The starting design is a 90-residue helical minibinder that lays three of its helices against the target, a helix-turn-helix transcriptional regulator from Actinomycetes.

Target sequence: MAVLRSQLGLSIKDLAGVAGVSERRAHAWLAGTGHPSPAAVARLDTAHRTFQQQLRERLTVLLRSRTRPVVLSVAGEDEVAQVAALAVVLELRGIPYRLQDTTTA

Starting binder: SDDEVDDDDIKKFIKLVLKLAKIFTKKSKNIKAKIEAIKEVVKEFKKLMKKLKSKKRRKYIEALEFAAFVLYTSKGISPEELIKKVLPIL

The interface is largely nonpolar. The binder's Phe24, Ile38 and Ala68 gather around the target's Ala84, Ala85 and Val88, while binder Val42, Phe45 and Leu64 cover target Leu92. Binder Ile31 and Ile35 reach target Leu99, and Glu65 forms a salt bridge with target Arg93. Along the binder's third helix, Phe69, Tyr72 and Thr73 meet the target's Leu55, Gln82 and Phe51, respectively.

All structures here, and all verdicts on whether binding rises, falls or holds, come from computation rather than measurement. Each round edits the parent, the best design so far.

Round 1 changes lysine 34 to phenylalanine. Versus the parent, this variant is probably the weaker binder. The ring rests on target Val80, as the lysine does, and finds no further partner. Small gains and losses elsewhere leave the cause unclear, and Lys34 stays.

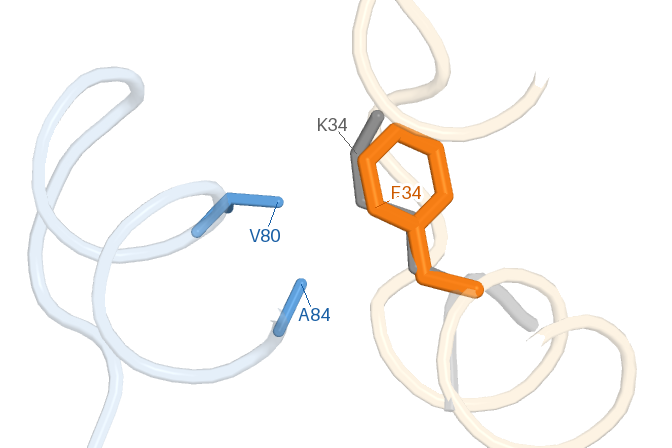
Lysine 34 to phenylalanine near target Val80 and Ala84, with the old side chain gray, the new one orange and target residues blue. Only one of the repeated predictions is pictured each time, with dashes for its possible hydrogen bonds; the text follows the consensus of the predictions, so the two can differ.

Round 2 models lysine 32 to glutamine, tyrosine 72 to alanine, threonine 73 to tyrosine and serine 74 to aspartate, which together appear to enhance binding. Ala72 gives up the tyrosine's hydrogen bond to target Gln82 but fits against Phe51 and Ala81. Tyr73 keeps the threonine's contact with target Phe51 and adds His48, while Gln32 and Asp74 only graze the target. Binder Phe69 gains a backbone hydrogen bond to target Gln52 and contact with Arg56. Moving the large ring one position along may seat the helix better, though no edit can be credited alone. All four are carried into the new parent.

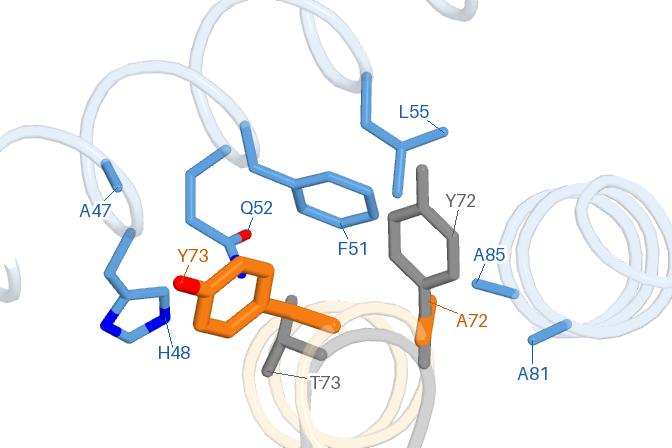
Tyrosine 72 to alanine and threonine 73 to tyrosine, with target His48, Phe51 and Ala81.

Round 3 adds leucine 20 to isoleucine, isoleucine 31 to phenylalanine, isoleucine 35 to valine and glutamate 65 to aspartate, a set that should make binding much weaker. Ile20 loses target Val88, and the shorter Asp65 keeps the salt bridge to target Arg93 but leaves Val89 and Leu92. Phe31 and Val35 still reach target Leu99, yet the pose shifts. Even conservative edits seem able to disturb the fit when combined, and none is kept.

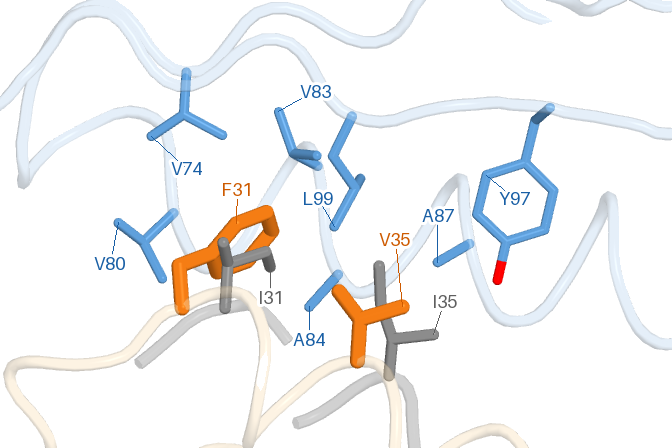
Isoleucine 31 to phenylalanine and isoleucine 35 to valine, with target Val83, Tyr97 and Leu99.

Round 4 combines phenylalanine 24 to tyrosine, isoleucine 38 to methionine, glutamate 65 to valine and glutamate 81 to aspartate. With the parent as baseline, predicted affinity falls sharply. No reliable binding position emerges, so new contacts cannot be read. The set alters two side chains that cover target Ala84 and Val88 and removes the partner of target Arg93, any of which could matter. The parent stands.

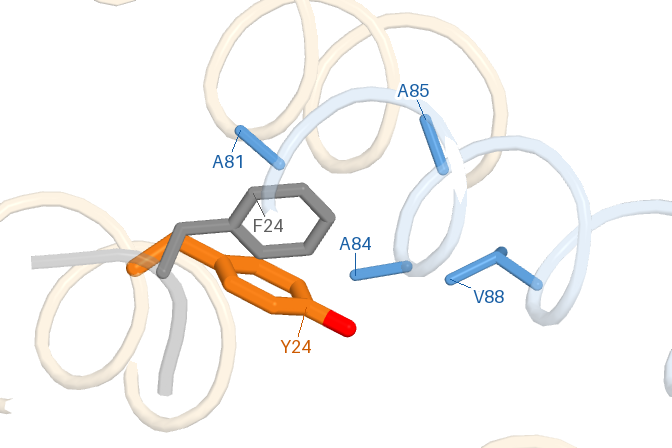
Phenylalanine 24 to tyrosine, laid onto the parent's pose beside target Ala81, Ala84, Ala85 and Val88.

Round 5 changes only phenylalanine 69 to histidine. Next to the parent, the variant is predicted to bind far worse. Histidine still touches target Leu55 and Ala85, but loses Arg56, Val89 and the backbone hydrogen bond to Gln52. A smaller, more polar ring probably fills this mostly nonpolar site poorly, so Phe69 is retained.

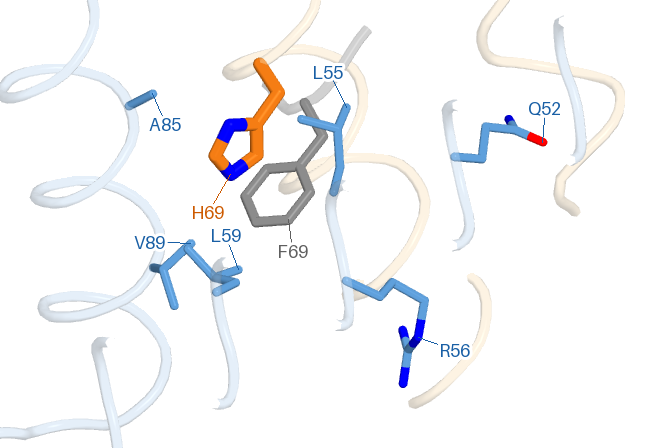
Phenylalanine 69 to histidine among target Gln52, Leu55, Arg56, Ala85 and Val89.

In round 6 the binder bears phenylalanine 24 to leucine, isoleucine 61 to histidine, alanine 72 to valine and lysine 85 to threonine, and is expected to stick far less well than the parent. Leu24 keeps only target Ala84 from the patch the ring covers. Val72 trades target Ala81 for Leu55 and Gln82, and binder Phe69 loses its hold on target Gln52 and Arg56. Thr85 makes no lasting contact. A new hydrogen bond from His61 to the backbone of target Leu92 apparently cannot compensate, and the set is dropped.

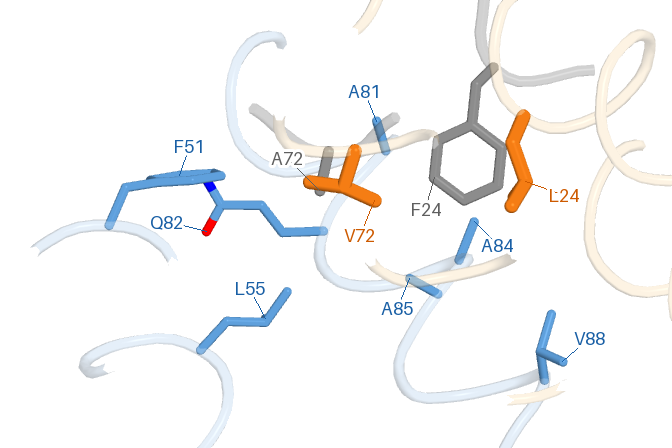
Alanine 72 to valine and phenylalanine 24 to leucine, with target Phe51, Leu55, Ala81 and Ala84.

Round 7 tests phenylalanine 24 to aspartate, probably a much weaker binder than the parent. The binder adopts a different pose, with Asp24 near the like charge of target Glu79. The alanines and valine under the original ring offer a carboxylate no partner, which may explain the move. Phe24 remains.

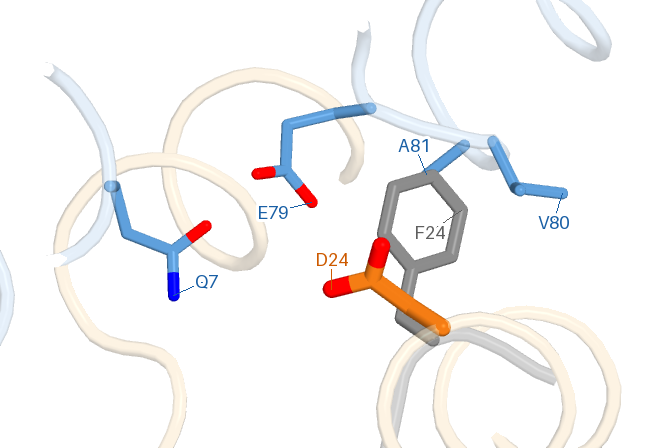
Phenylalanine 24 to aspartate, with the parent laid onto the new pose near target Glu79, Val80 and Ala81.

Round 8 models valine 42 to isoleucine, lysine 46 to leucine, glutamate 65 to lysine and aspartate 74 to asparagine, which appear to impair binding severely. The variant has no trustworthy docked structure. In the parent, positions 42, 46 and 65 all touch target Leu92, and Lys65 would put a positive charge beside target Arg93. Repulsion is a plausible contributor, but is not isolated. The edits are discarded.

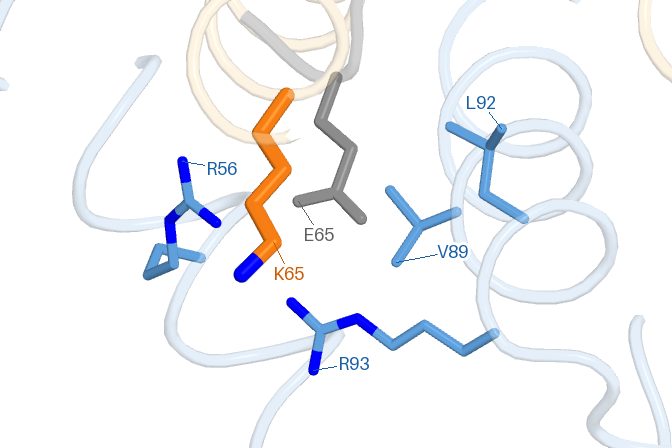
Glutamate 65 to lysine, laid onto the parent's pose beside target Val89, Leu92 and Arg93.

Round 9 introduces isoleucine 77 to threonine, which should make binding weaker. This loop residue only brushes target Ser6, and the threonine makes no steady contact. Binder Phe69 loses target Arg56, while Lys29 gains a salt bridge to target Glu77. These contacts do not clearly explain the decline, and Ile77 stays.

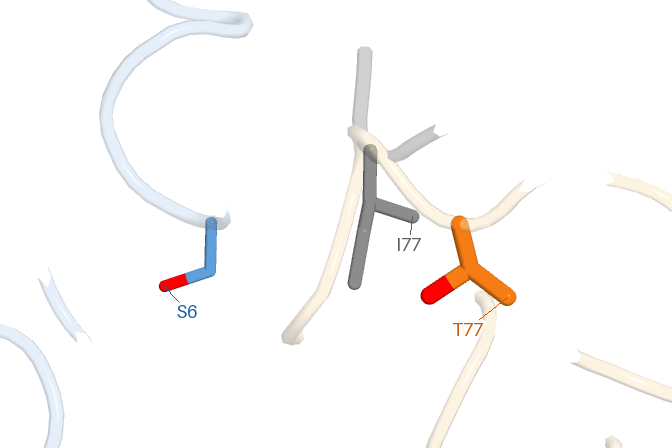
Isoleucine 77 to threonine near target Ser6.

In round 10, lysine 46 to phenylalanine keeps predicted affinity near the parent's baseline. The ring preserves contact with target Leu92 but cannot make the lysine's hydrogen bond to the backbone of target Glu91. That bond seems dispensable, or is offset by gains such as the salt bridge from binder Lys29 to target Glu77. The parent is unchanged.

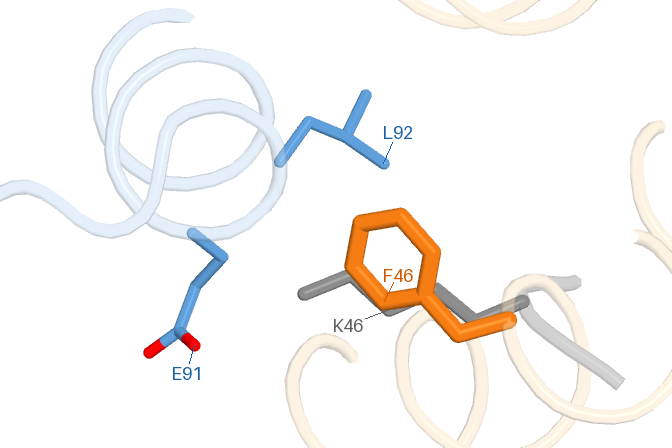
Lysine 46 to phenylalanine beside target Glu91 and Leu92.

Round 11 brings phenylalanine 24 to tryptophan, lysine 34 to arginine, leucine 64 to methionine and glutamate 81 to leucine. The variant is predicted to bind about as well as the parent. Trp24 loses target Val88 but covers the same alanines and donates a hydrogen bond to the backbone of target Ala81, suggesting that another large ring can serve here. Met64 holds target Leu92, Arg34 loosens from Val80, and Leu81 picks up Ser6. With no net gain, none is adopted.

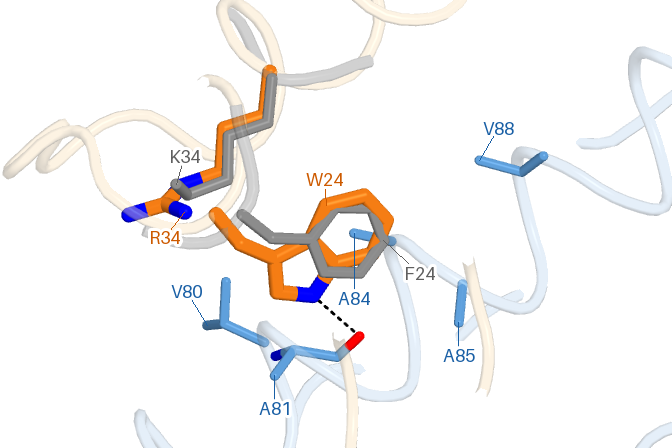
Phenylalanine 24 to tryptophan and lysine 34 to arginine, with target Val80, Ala81, Ala84 and Ala85.

In round 12 the binder bears phenylalanine 69 to histidine, valine 70 to methionine, aspartate 74 to threonine and glutamate 81 to glutamine, and is expected to stick less well than the parent. His69 retains only target Leu55, and binder Tyr73 trades target His48 for Gln82. Thr74 settles on target Gly9, while Met70 and Gln81 offer little contact. The decline is milder than with histidine alone, so the other edits may partly compensate. The set is left behind.

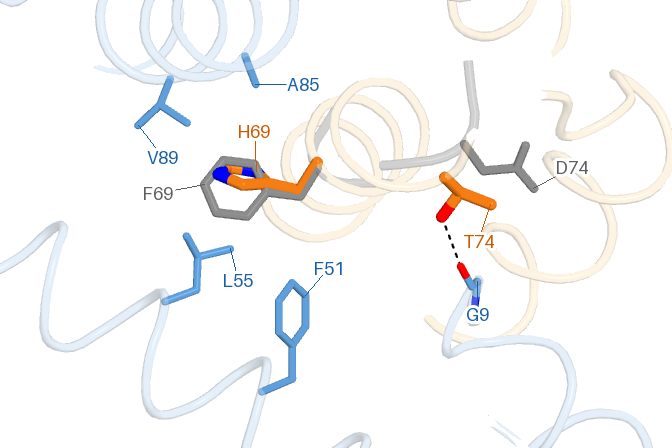
Phenylalanine 69 to histidine and aspartate 74 to threonine, with the parent laid onto the new pose near target Gly9, Leu55 and Ala85.

Round 13 makes valine 70 to tyrosine, alanine 72 to tyrosine, glycine 76 to threonine and lysine 85 to tyrosine. Versus the parent, this is probably a far weaker binder. Tyr72 returns to target Ala81 and Gln82, but the pose shifts: binder Tyr73 loses target His48, and Phe69 loses target Gln52 and Arg56. The other new side chains make glancing contact at most. Added bulk may displace the third helix, and the parent is kept.

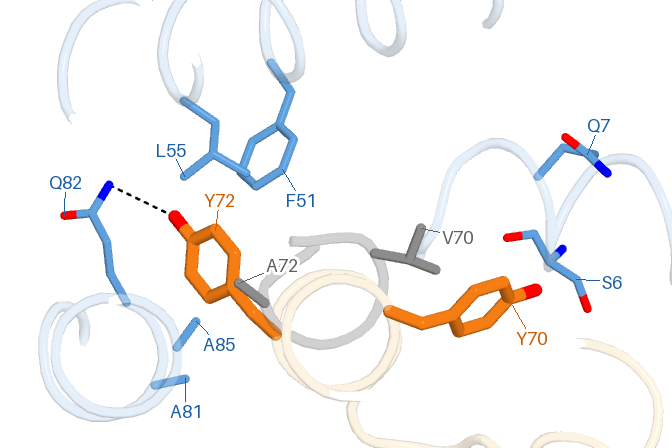
Alanine 72 to tyrosine and valine 70 to tyrosine, with target Gln7, Phe51, Ala81 and Gln82.

Round 14 models glutamate 65 to tryptophan, which appears to impair binding greatly. No dependable pose is found. The glutamate lies along target Val89 and Leu92 and ends at Arg93, whereas the indole is bulky and uncharged. Together with the earlier aspartate, valine and lysine variants, this suggests that both shape and charge matter. Glu65 stays.

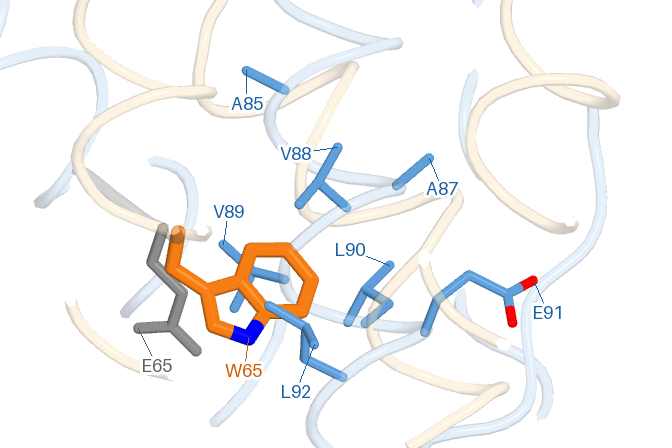
Glutamate 65 to tryptophan, laid onto the parent's pose beside target Val88, Val89 and Leu92.

Round 15 adds lysine 34 to arginine, phenylalanine 69 to histidine, alanine 72 to glutamine and glycine 76 to proline, which should make binding much weaker. The binder's placement is too uncertain to yield contacts. His69 is already unfavorable alone, and Gln72 may crowd the space beside target Phe51 and Ala81. Nothing is carried forward.

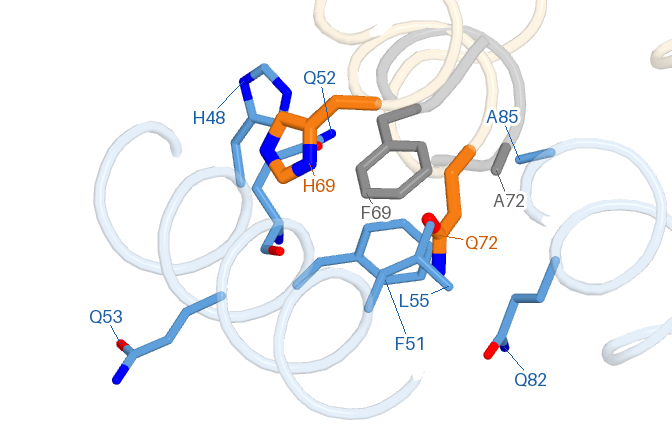
Phenylalanine 69 to histidine and alanine 72 to glutamine, laid onto the parent's pose near target Phe51, Gln52 and Leu55.

In round 16, glutamate 81 to aspartate raises predicted affinity above the parent's. The glutamate has no stable partner, but the aspartate forms a salt bridge with target Arg5, perhaps because its shorter chain holds the charge in a better place. Binder Lys29 and Ile35 also gain contact with target Glu77 and Ala87, respectively. The edit is kept, and its benefit suggests that the other edits drive the decline in round 4.

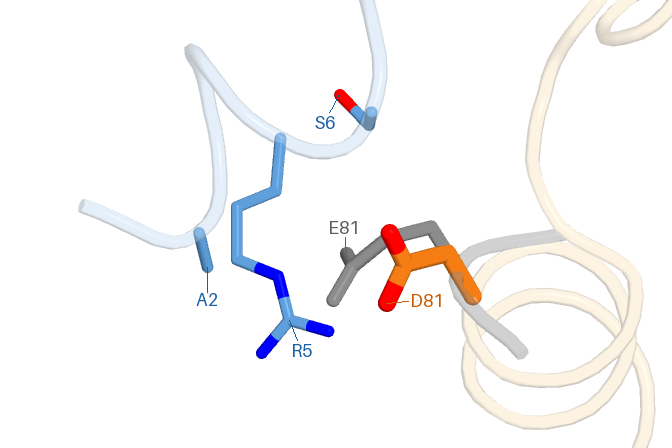
Glutamate 81 to aspartate near target Ala2, Arg5 and Ser6.

The best design overall carries Gln32, Ala72, Tyr73, Asp74 and Asp81. It has a confidently modeled interface and is predicted to bind far better than the start.

Final binder: SDDEVDDDDIKKFIKLVLKLAKIFTKKSKNIQAKIEAIKEVVKEFKKLMKKLKSKKRRKYIEALEFAAFVLAYDKGISPEDLIKKVLPIL

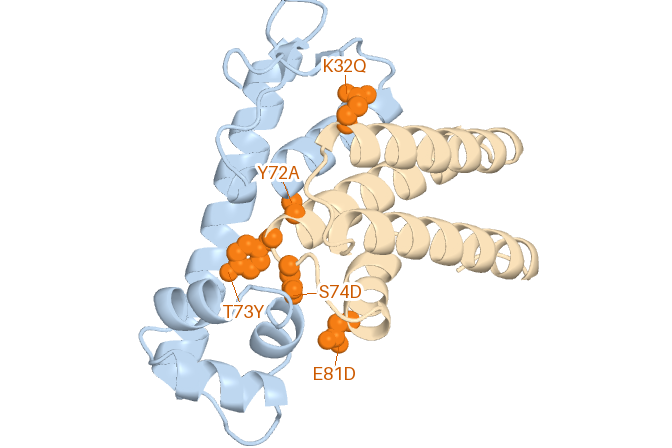
The final complex, with the target pale blue, the binder pale orange and the side chains that differ from the start as orange spheres.

Against this target, the predictions favor a nonpolar center with well-placed charges around it. Binder position 24 suits a large hydrophobic ring over target Ala81, Ala84 and Ala85, and position 69 suits phenylalanine against target Leu55 and Val89. Aliphatic side chains at binder positions 31, 35, 38, 42 and 64 extend the cover from target Leu99 to Leu92. A small residue at 72 and a tyrosine at 73 are favored around target Phe51, alongside Asp74, which in the final model hydrogen-bonds to the backbone of target Gly9 and Gln7. These were gained only as a group. The charges to keep are Glu65 facing target Arg93 and Asp81 facing target Arg5, while position 46 is more forgiving.

The predictions argue against aspartate at 24, phenylalanine at 34, tryptophan at 65, histidine at 69 and threonine at 77. Less certainly, since they were tested only in combination, they also disfavor other replacements for Glu65 and renewed bulk at 72.